Side-chain preferences of a nanobody modelled against a DUF2188 domain-containing protein

Target, a DUF2188 domain-containing protein from Hyphomicrobiales: MTDDPDLEFSPLGGLVTRDDRTVQVHIYRIVGSDHGWALEVVDVDDVSTAWDELFATEREAYEEFSRVLDENGIAVFLGDEELPH

Starting nanobody (VHH): EVQLVESGGGVVQPGGSLRLSCAASGFTSSIRFMYWYRQAAGIERELIASIWFLGSTYYVDSVKGRFTISRDNSENTMYLQMNSLRAEDTGLYYCASLVIIHRGFDPSSGVYWGQGTLVTVSS

A model of the two together, with the target as the first chain:
């Protein structure tokens, strides 16, 4: 049994560019845990937007990012803006 | 320098309660997950509970309903409230923390361990 915890990062994450602005999408979980997938978006200035819930699947996490991006534009992830509840 | 320090272990009778603490210091970035592991004599260390820095929790079946993990991000301290303790809960309880080391397009994580606090449940 694995003794040390580690994070696994989903290949569904990565760089996303829209309107000439780029953010990094991180989708990750504890290796071997049922705790769920975290979703974070990091801008070029290392400012992080994180969701307070964890997702059952990595696809659900990406779909939530995509929904927010489509509804609000990429600027919502830049600077000090907070995510919708 | 990075440290995790567990406290709150002790000797308690079956059915009793204990509250463990894990104080984290020296971290330069936010700890994303914190964990409690326990190790009984002669057995590999097992995960029993974990908590996401924004509050989501996970428990293995053997402790659900009896143990509650919580976290105070302003003090970088995690707690484990253990109720209805049983003899099989006896062991060395470790906390662990998991941080993102590299936040670029190829991120990675690091893990840090405490030294453990002993819990003995005996009549």
């Amino acid at each position: 049994m694995t003794d040390d915890p580690d994070l696994e990062f989903s290949p569904l994450g990565g760089l996303v560019t829209r309107d000439d602005r780029t953010v990094q999408v991180h989708i990750y979980r504890i290796v071997g845990s049922d705790h769920g997938w975290a979703l974070e978006v990091v801008d070029v200035d290392d400012v992080s937007t994180a969701w307070d819930e964890l997702f059952a699947t990595e696809r659900e996490a990406y779909e939530e990012f995509s929904r927010v991006l489509d509804e609000n534009g990429i600027a919502v992830f830049l600077g000090d803006e907070e995510l919708p509840h | 320098e990075v440290q995790l320090v567990e406290s709150g272990g002790g000797v308690v009778q079956p059915g009793g309660s204990l509250r463990l603490s894990c104080a984290a210091s020296g971290f330069t970035s936010s700890i994303r997950f914190m964990y409690w592991y326990r190790q009984a004599a002669g057995i590999e260390r097992e995960l029993i509970a974990s908590i996401w820095f924004l509050g989501s929790t996970y428990y293995v079946d053997s402790v659900k309903g009896r143990f509650t993990i919580s976290r105070d991000n302003s003090e970088n301290t995690m707690y484990l409230q253990m109720n209805s303790l049983r003899a099989e809960d006896t062991g060395l309880y470790y906390c662990a923390s998991l941080v993102i080391i590299h936040r670029g397009f190829d991120p990675s994580s690091g893990v840090y361990w405490g030294q453990g606090t002993l819990v003995t449940v005996s009549s």

The site spanned the target's strands and adjoining loops. In the starting model, binder R32 in CDR1 formed a salt bridge with target E40, CDR2 lay against target H35, A38 and the stretch from A50 to L54, and CDR3 covered target L7, F9, H26 and Y28. Framework aromatics met target P5. All structures and binding effects described here were computed, and none was measured. Numbering is sequential along each chain and follows no antibody scheme. Every mutation was made in the binder, on the running best, which was initially the starting design.

When L54G was introduced, predicted binding improved, and this design became the running best. The CDR2 leucine had rested against target A50 and D52, whereas glycine only grazed D52. Binder F33 left target L54, but binder H102 gained contact with target H26 and a hydrogen bond to E40. Removing the side chain may have let the loops settle more favorably.

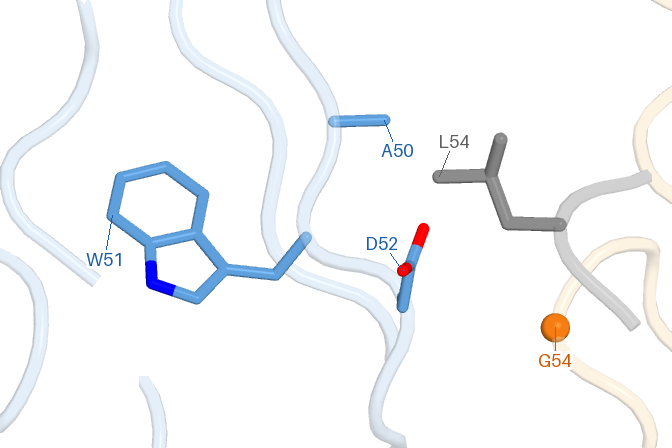
L54G beside target A50, W51 and D52, with the old side chain gray, the new one orange and target residues blue. Throughout, dashed lines are the polar contacts of just the one model drawn; the text follows the consensus of the predictions, so the two can differ.

The F33Y+W52H+P107Y design was predicted to bind worse and was set aside. Histidine at binder position 52 kept target L54 but lost Y28, A38 and the hydrogen bond to the D52 backbone. Both tyrosines retained their predecessors' contacts, and binder Y33 added target Y28. The smaller ring at 52 was a plausible cause, although no mutation was isolated.

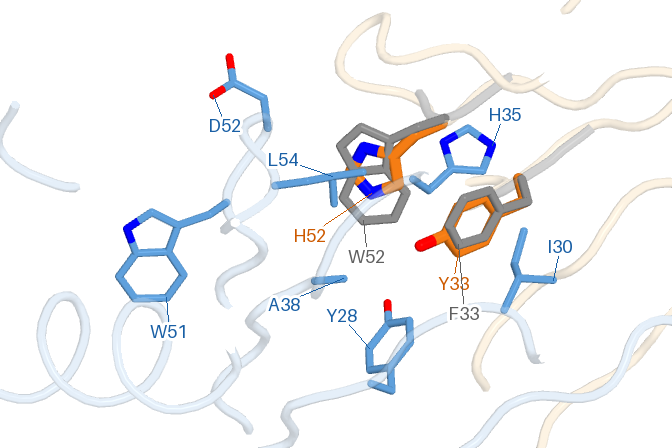
W52H and F33Y among target Y28, I30, H35, A38 and L54.

The computed effect of W52F, judged against the running best, was a reduction in binding, so tryptophan stayed. Phenylalanine lay against target A38, D52, E53 and L54, but it did not reach Y28 and lacked the indole NH that had bonded to the target backbone. Binder F53 also shifted from target A50 to D52. These losses apparently outweighed the gains in this background.

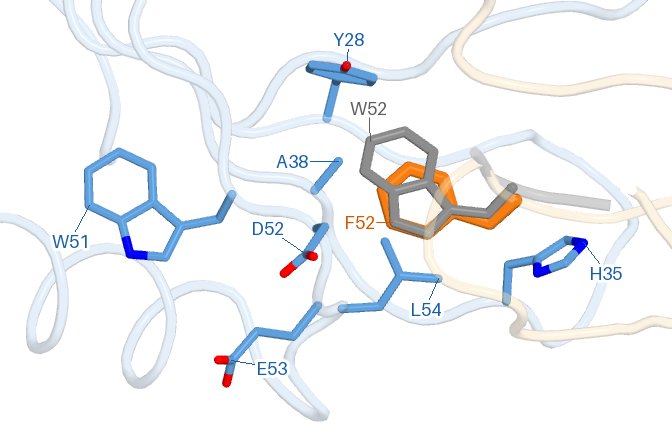
W52F with target Y28, A38, D52, E53 and L54.

As for H102Y, the binder was expected to bind about as well as before, and the mutation was not kept. Tyrosine reproduced the CDR3 histidine's contacts with target H26, E40 and V42, including the hydrogen bond to E40, suggesting that either polar ring could serve.

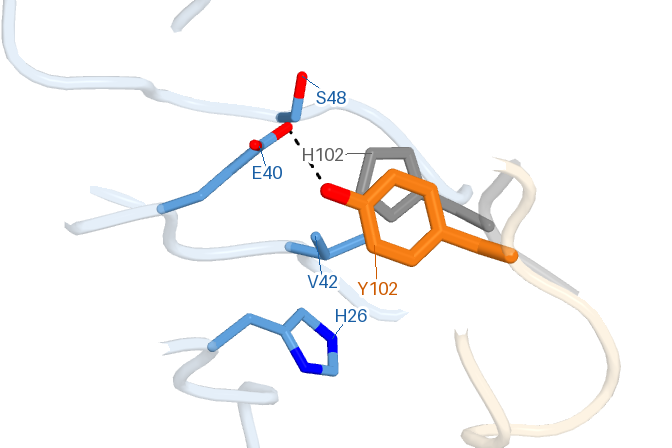
H102Y near target H26, E40 and V42.

I100F left predicted affinity essentially unchanged and was not adopted. This CDR3 position exchanged target Y28 for V42, D46 and S48. Binder F33 took up target Y28, while binder H102 lost its hold on target H26 and E40, so gains and losses may have cancelled.

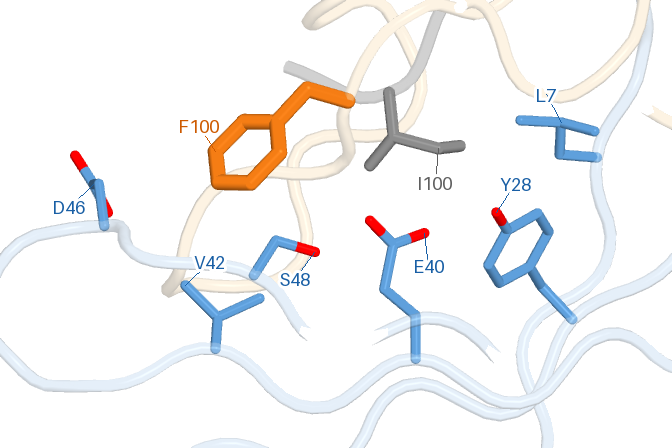
I100F with target Y28, V42, D46 and S48.

Modelling suggested that W52M greatly loosened binding, and it was discarded. The complex could not be placed reliably, leaving no new contacts to interpret. A flexible methionine presumably could not replace the flat ring that had lain against target Y28, A38 and L54.

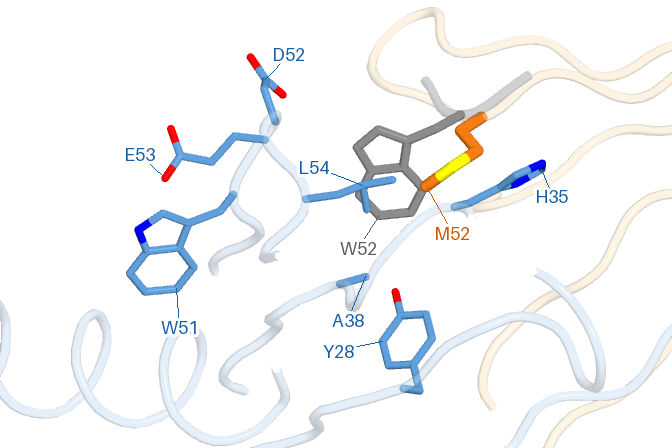
W52M with target Y28, A38, D52 and L54.

When Y58D was introduced into the running best, predicted binding improved, and the mutation was carried forward with L54G. The CDR2 tyrosine had leaned on the target loop formed by S33, D34 and H35. Aspartate stayed against target D34 and H35 and hydrogen-bonded to the D34 backbone. A short polar side chain seemed to suit this loop, despite the two negative charges lying close together.

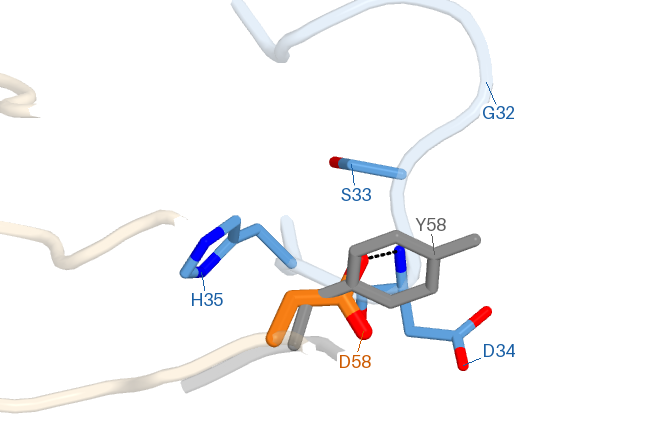
Y58D beside target S33, D34 and H35.

The L98I design was predicted to bind less well, and leucine was retained. Both isomers touched target L7 from the base of CDR3, and binder Y37 even gained contact with target P5. The contacts did not explain the decline.

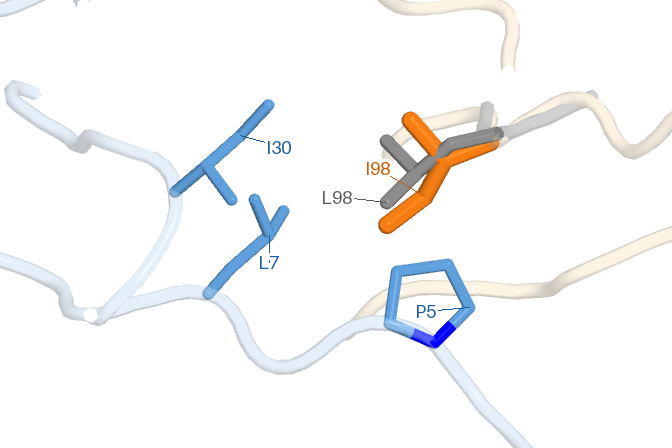
L98I near target P5, L7 and I30.

The computed effect of I51L+F53Y+S109G was weaker binding, leaving the running best in place. Binder position 51 remained marginal to the interface, while Y53 formed hydrogen bonds to the backbone of target A50, W51 and D52. Glycine at 109 largely gave up target L7, and binder W52 lost target Y28. The new bonds evidently did not compensate, but no single mutation could be blamed.

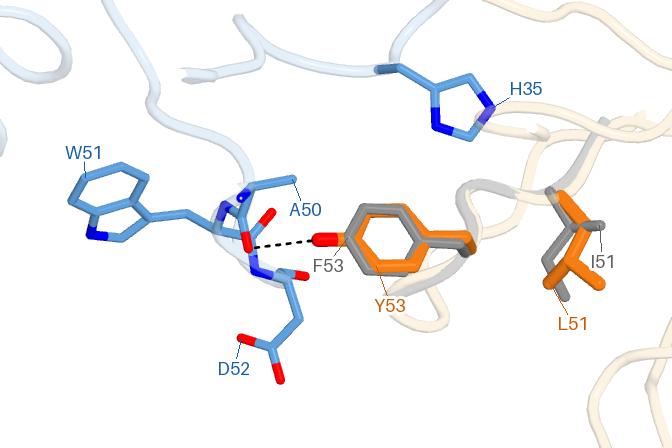
F53Y and I51L with target H35, A50, W51 and D52.

With F53L, the binder ended up with lower predicted affinity, and the design was dropped. The CDR2 phenylalanine had covered target A50, which leucine scarcely reached. As nothing changed elsewhere, the loss of this small hydrophobic contact was the likely cause.

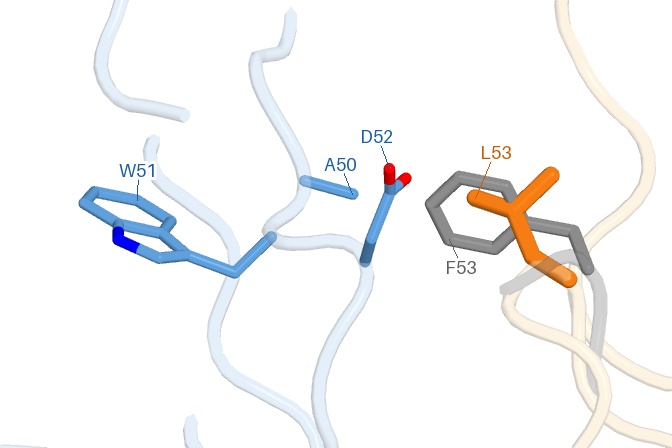
F53L beside target A50, W51 and D52.

D58K sharply lowered predicted affinity and was rejected. Lysine still touched target D34 and H35 but lost the backbone hydrogen bond, and binder W52 parted from target Y28. Although a positive charge might seem a natural partner for target D34, the fit of the side chain to this loop appeared to matter more.

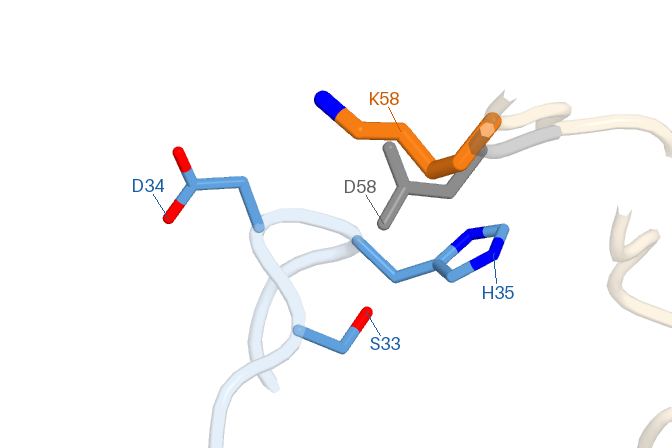
D58K beside target S33, D34 and H35.

The modelled complex suggested that W52F+L98I+P107Y greatly tightened binding, and this design became the running best. Binder F52 lay against target A38, D52, E53 and L54, as it had when introduced alone. Binder I98 now reached target P5 and D6 as well as L7, and binder Y107 added target Q24 to the proline's F9 and H26. Binder F33 picked up target Y28, which the tryptophan had vacated, while binder W113 lost a hydrogen bond to target D4.

W52F and L98I had each been unfavorable alone, and P107Y had appeared only in an unfavorable combination. The gain may therefore have reflected cooperation among these mutations, or with the earlier Y58D, and could not be assigned to any one of them.

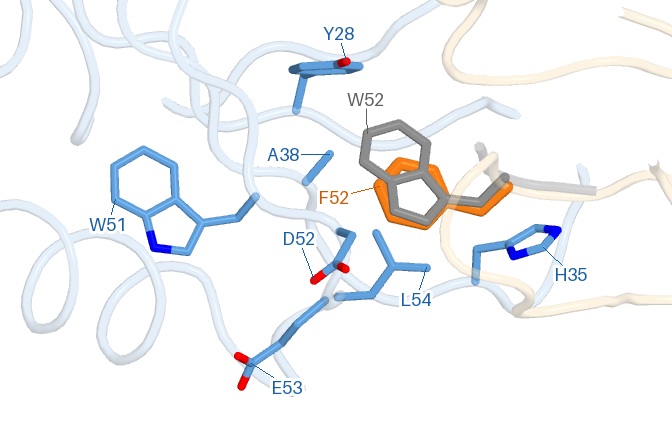
W52F among target Y28, A38, D52, E53 and L54.

When F52M was introduced, predicted binding declined steeply, so phenylalanine stayed. Methionine touched target H35 and L54 but abandoned A38, D52 and E53, and binder F33 lost target H35. Together with W52M, this pointed to a need for a broad aromatic face here.

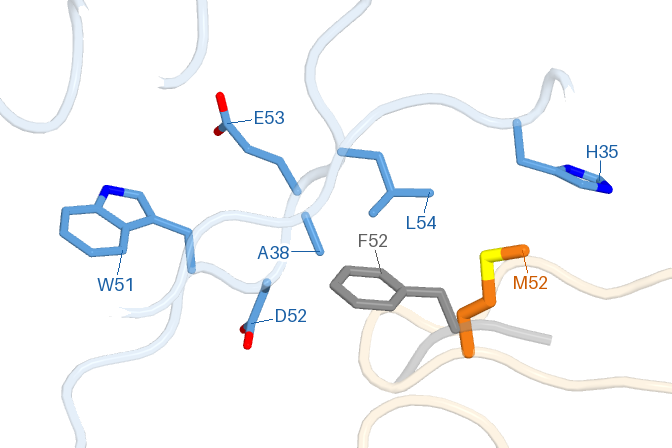
F52M with target H35, A38, D52, E53 and L54.

The S50Q design was predicted to bind far worse and was not retained. The CDR2 serine had hydrogen-bonded to target S33 and H35, whereas glutamine made only glancing contact, probably because it was too long for the same geometry. Binder R32 also switched its salt bridge from target E40 to D52, and binder F53 left target A50.

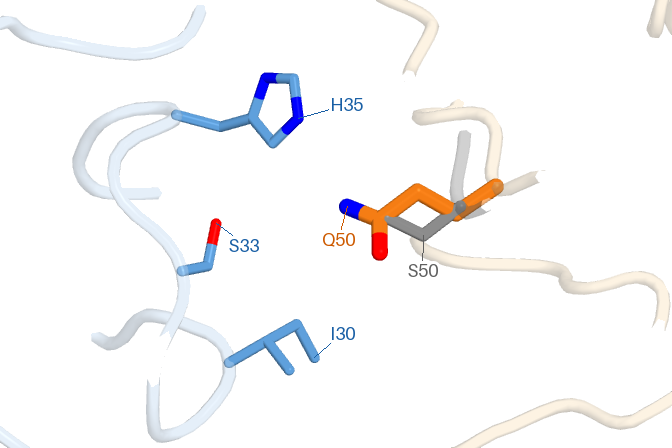
S50Q near target I30, S33 and H35.

The computed effect of F33H+S50D+F53L was a large reduction in binding, and the running best stood. Binder H33 lost the phenylalanine's contacts with target Y28, I30 and H35, and binder L53 found no stable partner. Binder D50 kept a hydrogen bond to target H35 but not S33, while binder Y35 and Y37 withdrew from target P5. Lost aromatic packing probably contributed, although only F53L had been examined alone.

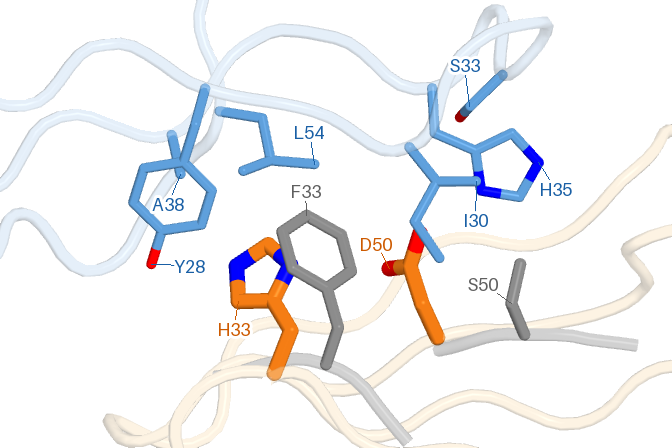
F33H and S50D among target Y28, I30, S33 and H35.

As for D58N, the binder was expected to bind about as well as before, and aspartate was kept. Asparagine stayed against target S33 and H35 without the bond to the D34 backbone, implying that neither that bond nor the negative charge was essential. Binder F52 lost target A38, and binder R32 again traded target E40 for D52, so that exchange alone was unlikely to explain the S50Q result.

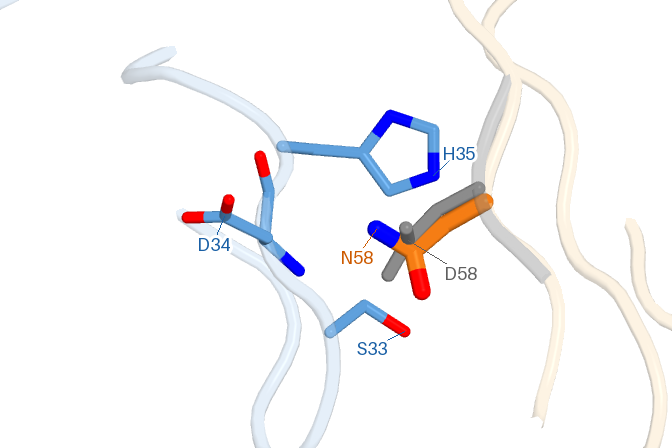
D58N beside target S33, D34 and H35.

The best design overall carried W52F+L54G+Y58D+L98I+P107Y. Its interface was modelled with confidence, and it was predicted to bind far better than the starting nanobody.

Final sequence: EVQLVESGGGVVQPGGSLRLSCAASGFTSSIRFMYWYRQAAGIERELIASIFFGGSTDYVDSVKGRFTISRDNSENTMYLQMNSLRAEDTGLYYCASIVIIHRGFDYSSGVYWGQGTLVTVSS

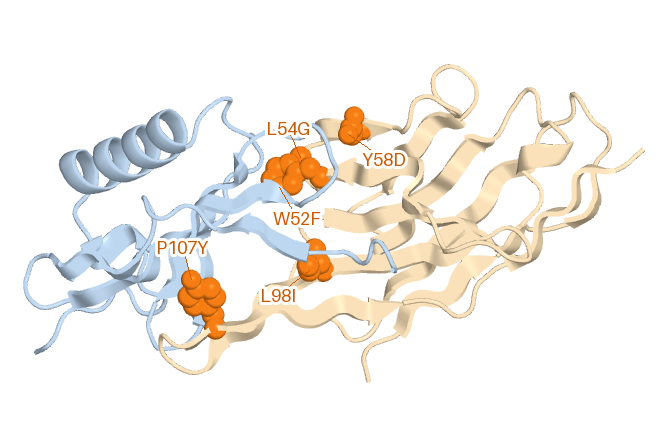
The whole final complex, with the target pale blue, the binder pale orange and the side chains that differ from the start as orange spheres.

The predictions favored a binder with an aromatic core: F33 against target Y28, I30 and H35, tryptophan or phenylalanine at 52 against target A38 and L54, and F53 over target A50, followed by glycine at binder position 54. Facing the target loop from S33 to H35, they favored short polar side chains, namely serine at 50 and aspartate or asparagine at 58. In CDR3, binder I98, I100 and Y107 covered the surface formed by target P5, L7, F9, H26 and Y28, and position 102 accepted histidine or tyrosine. Binder R32, paired with target E40, and binder F105, lying across target L15 and T22 to Q24, also supported the modelled interface but were never varied.

The predictions argued against methionine at binder position 52, leucine at 53, glutamine at 50 and lysine at 58. They favored binder F52 and I98 only as a set with Y107, so these three residues were best kept together.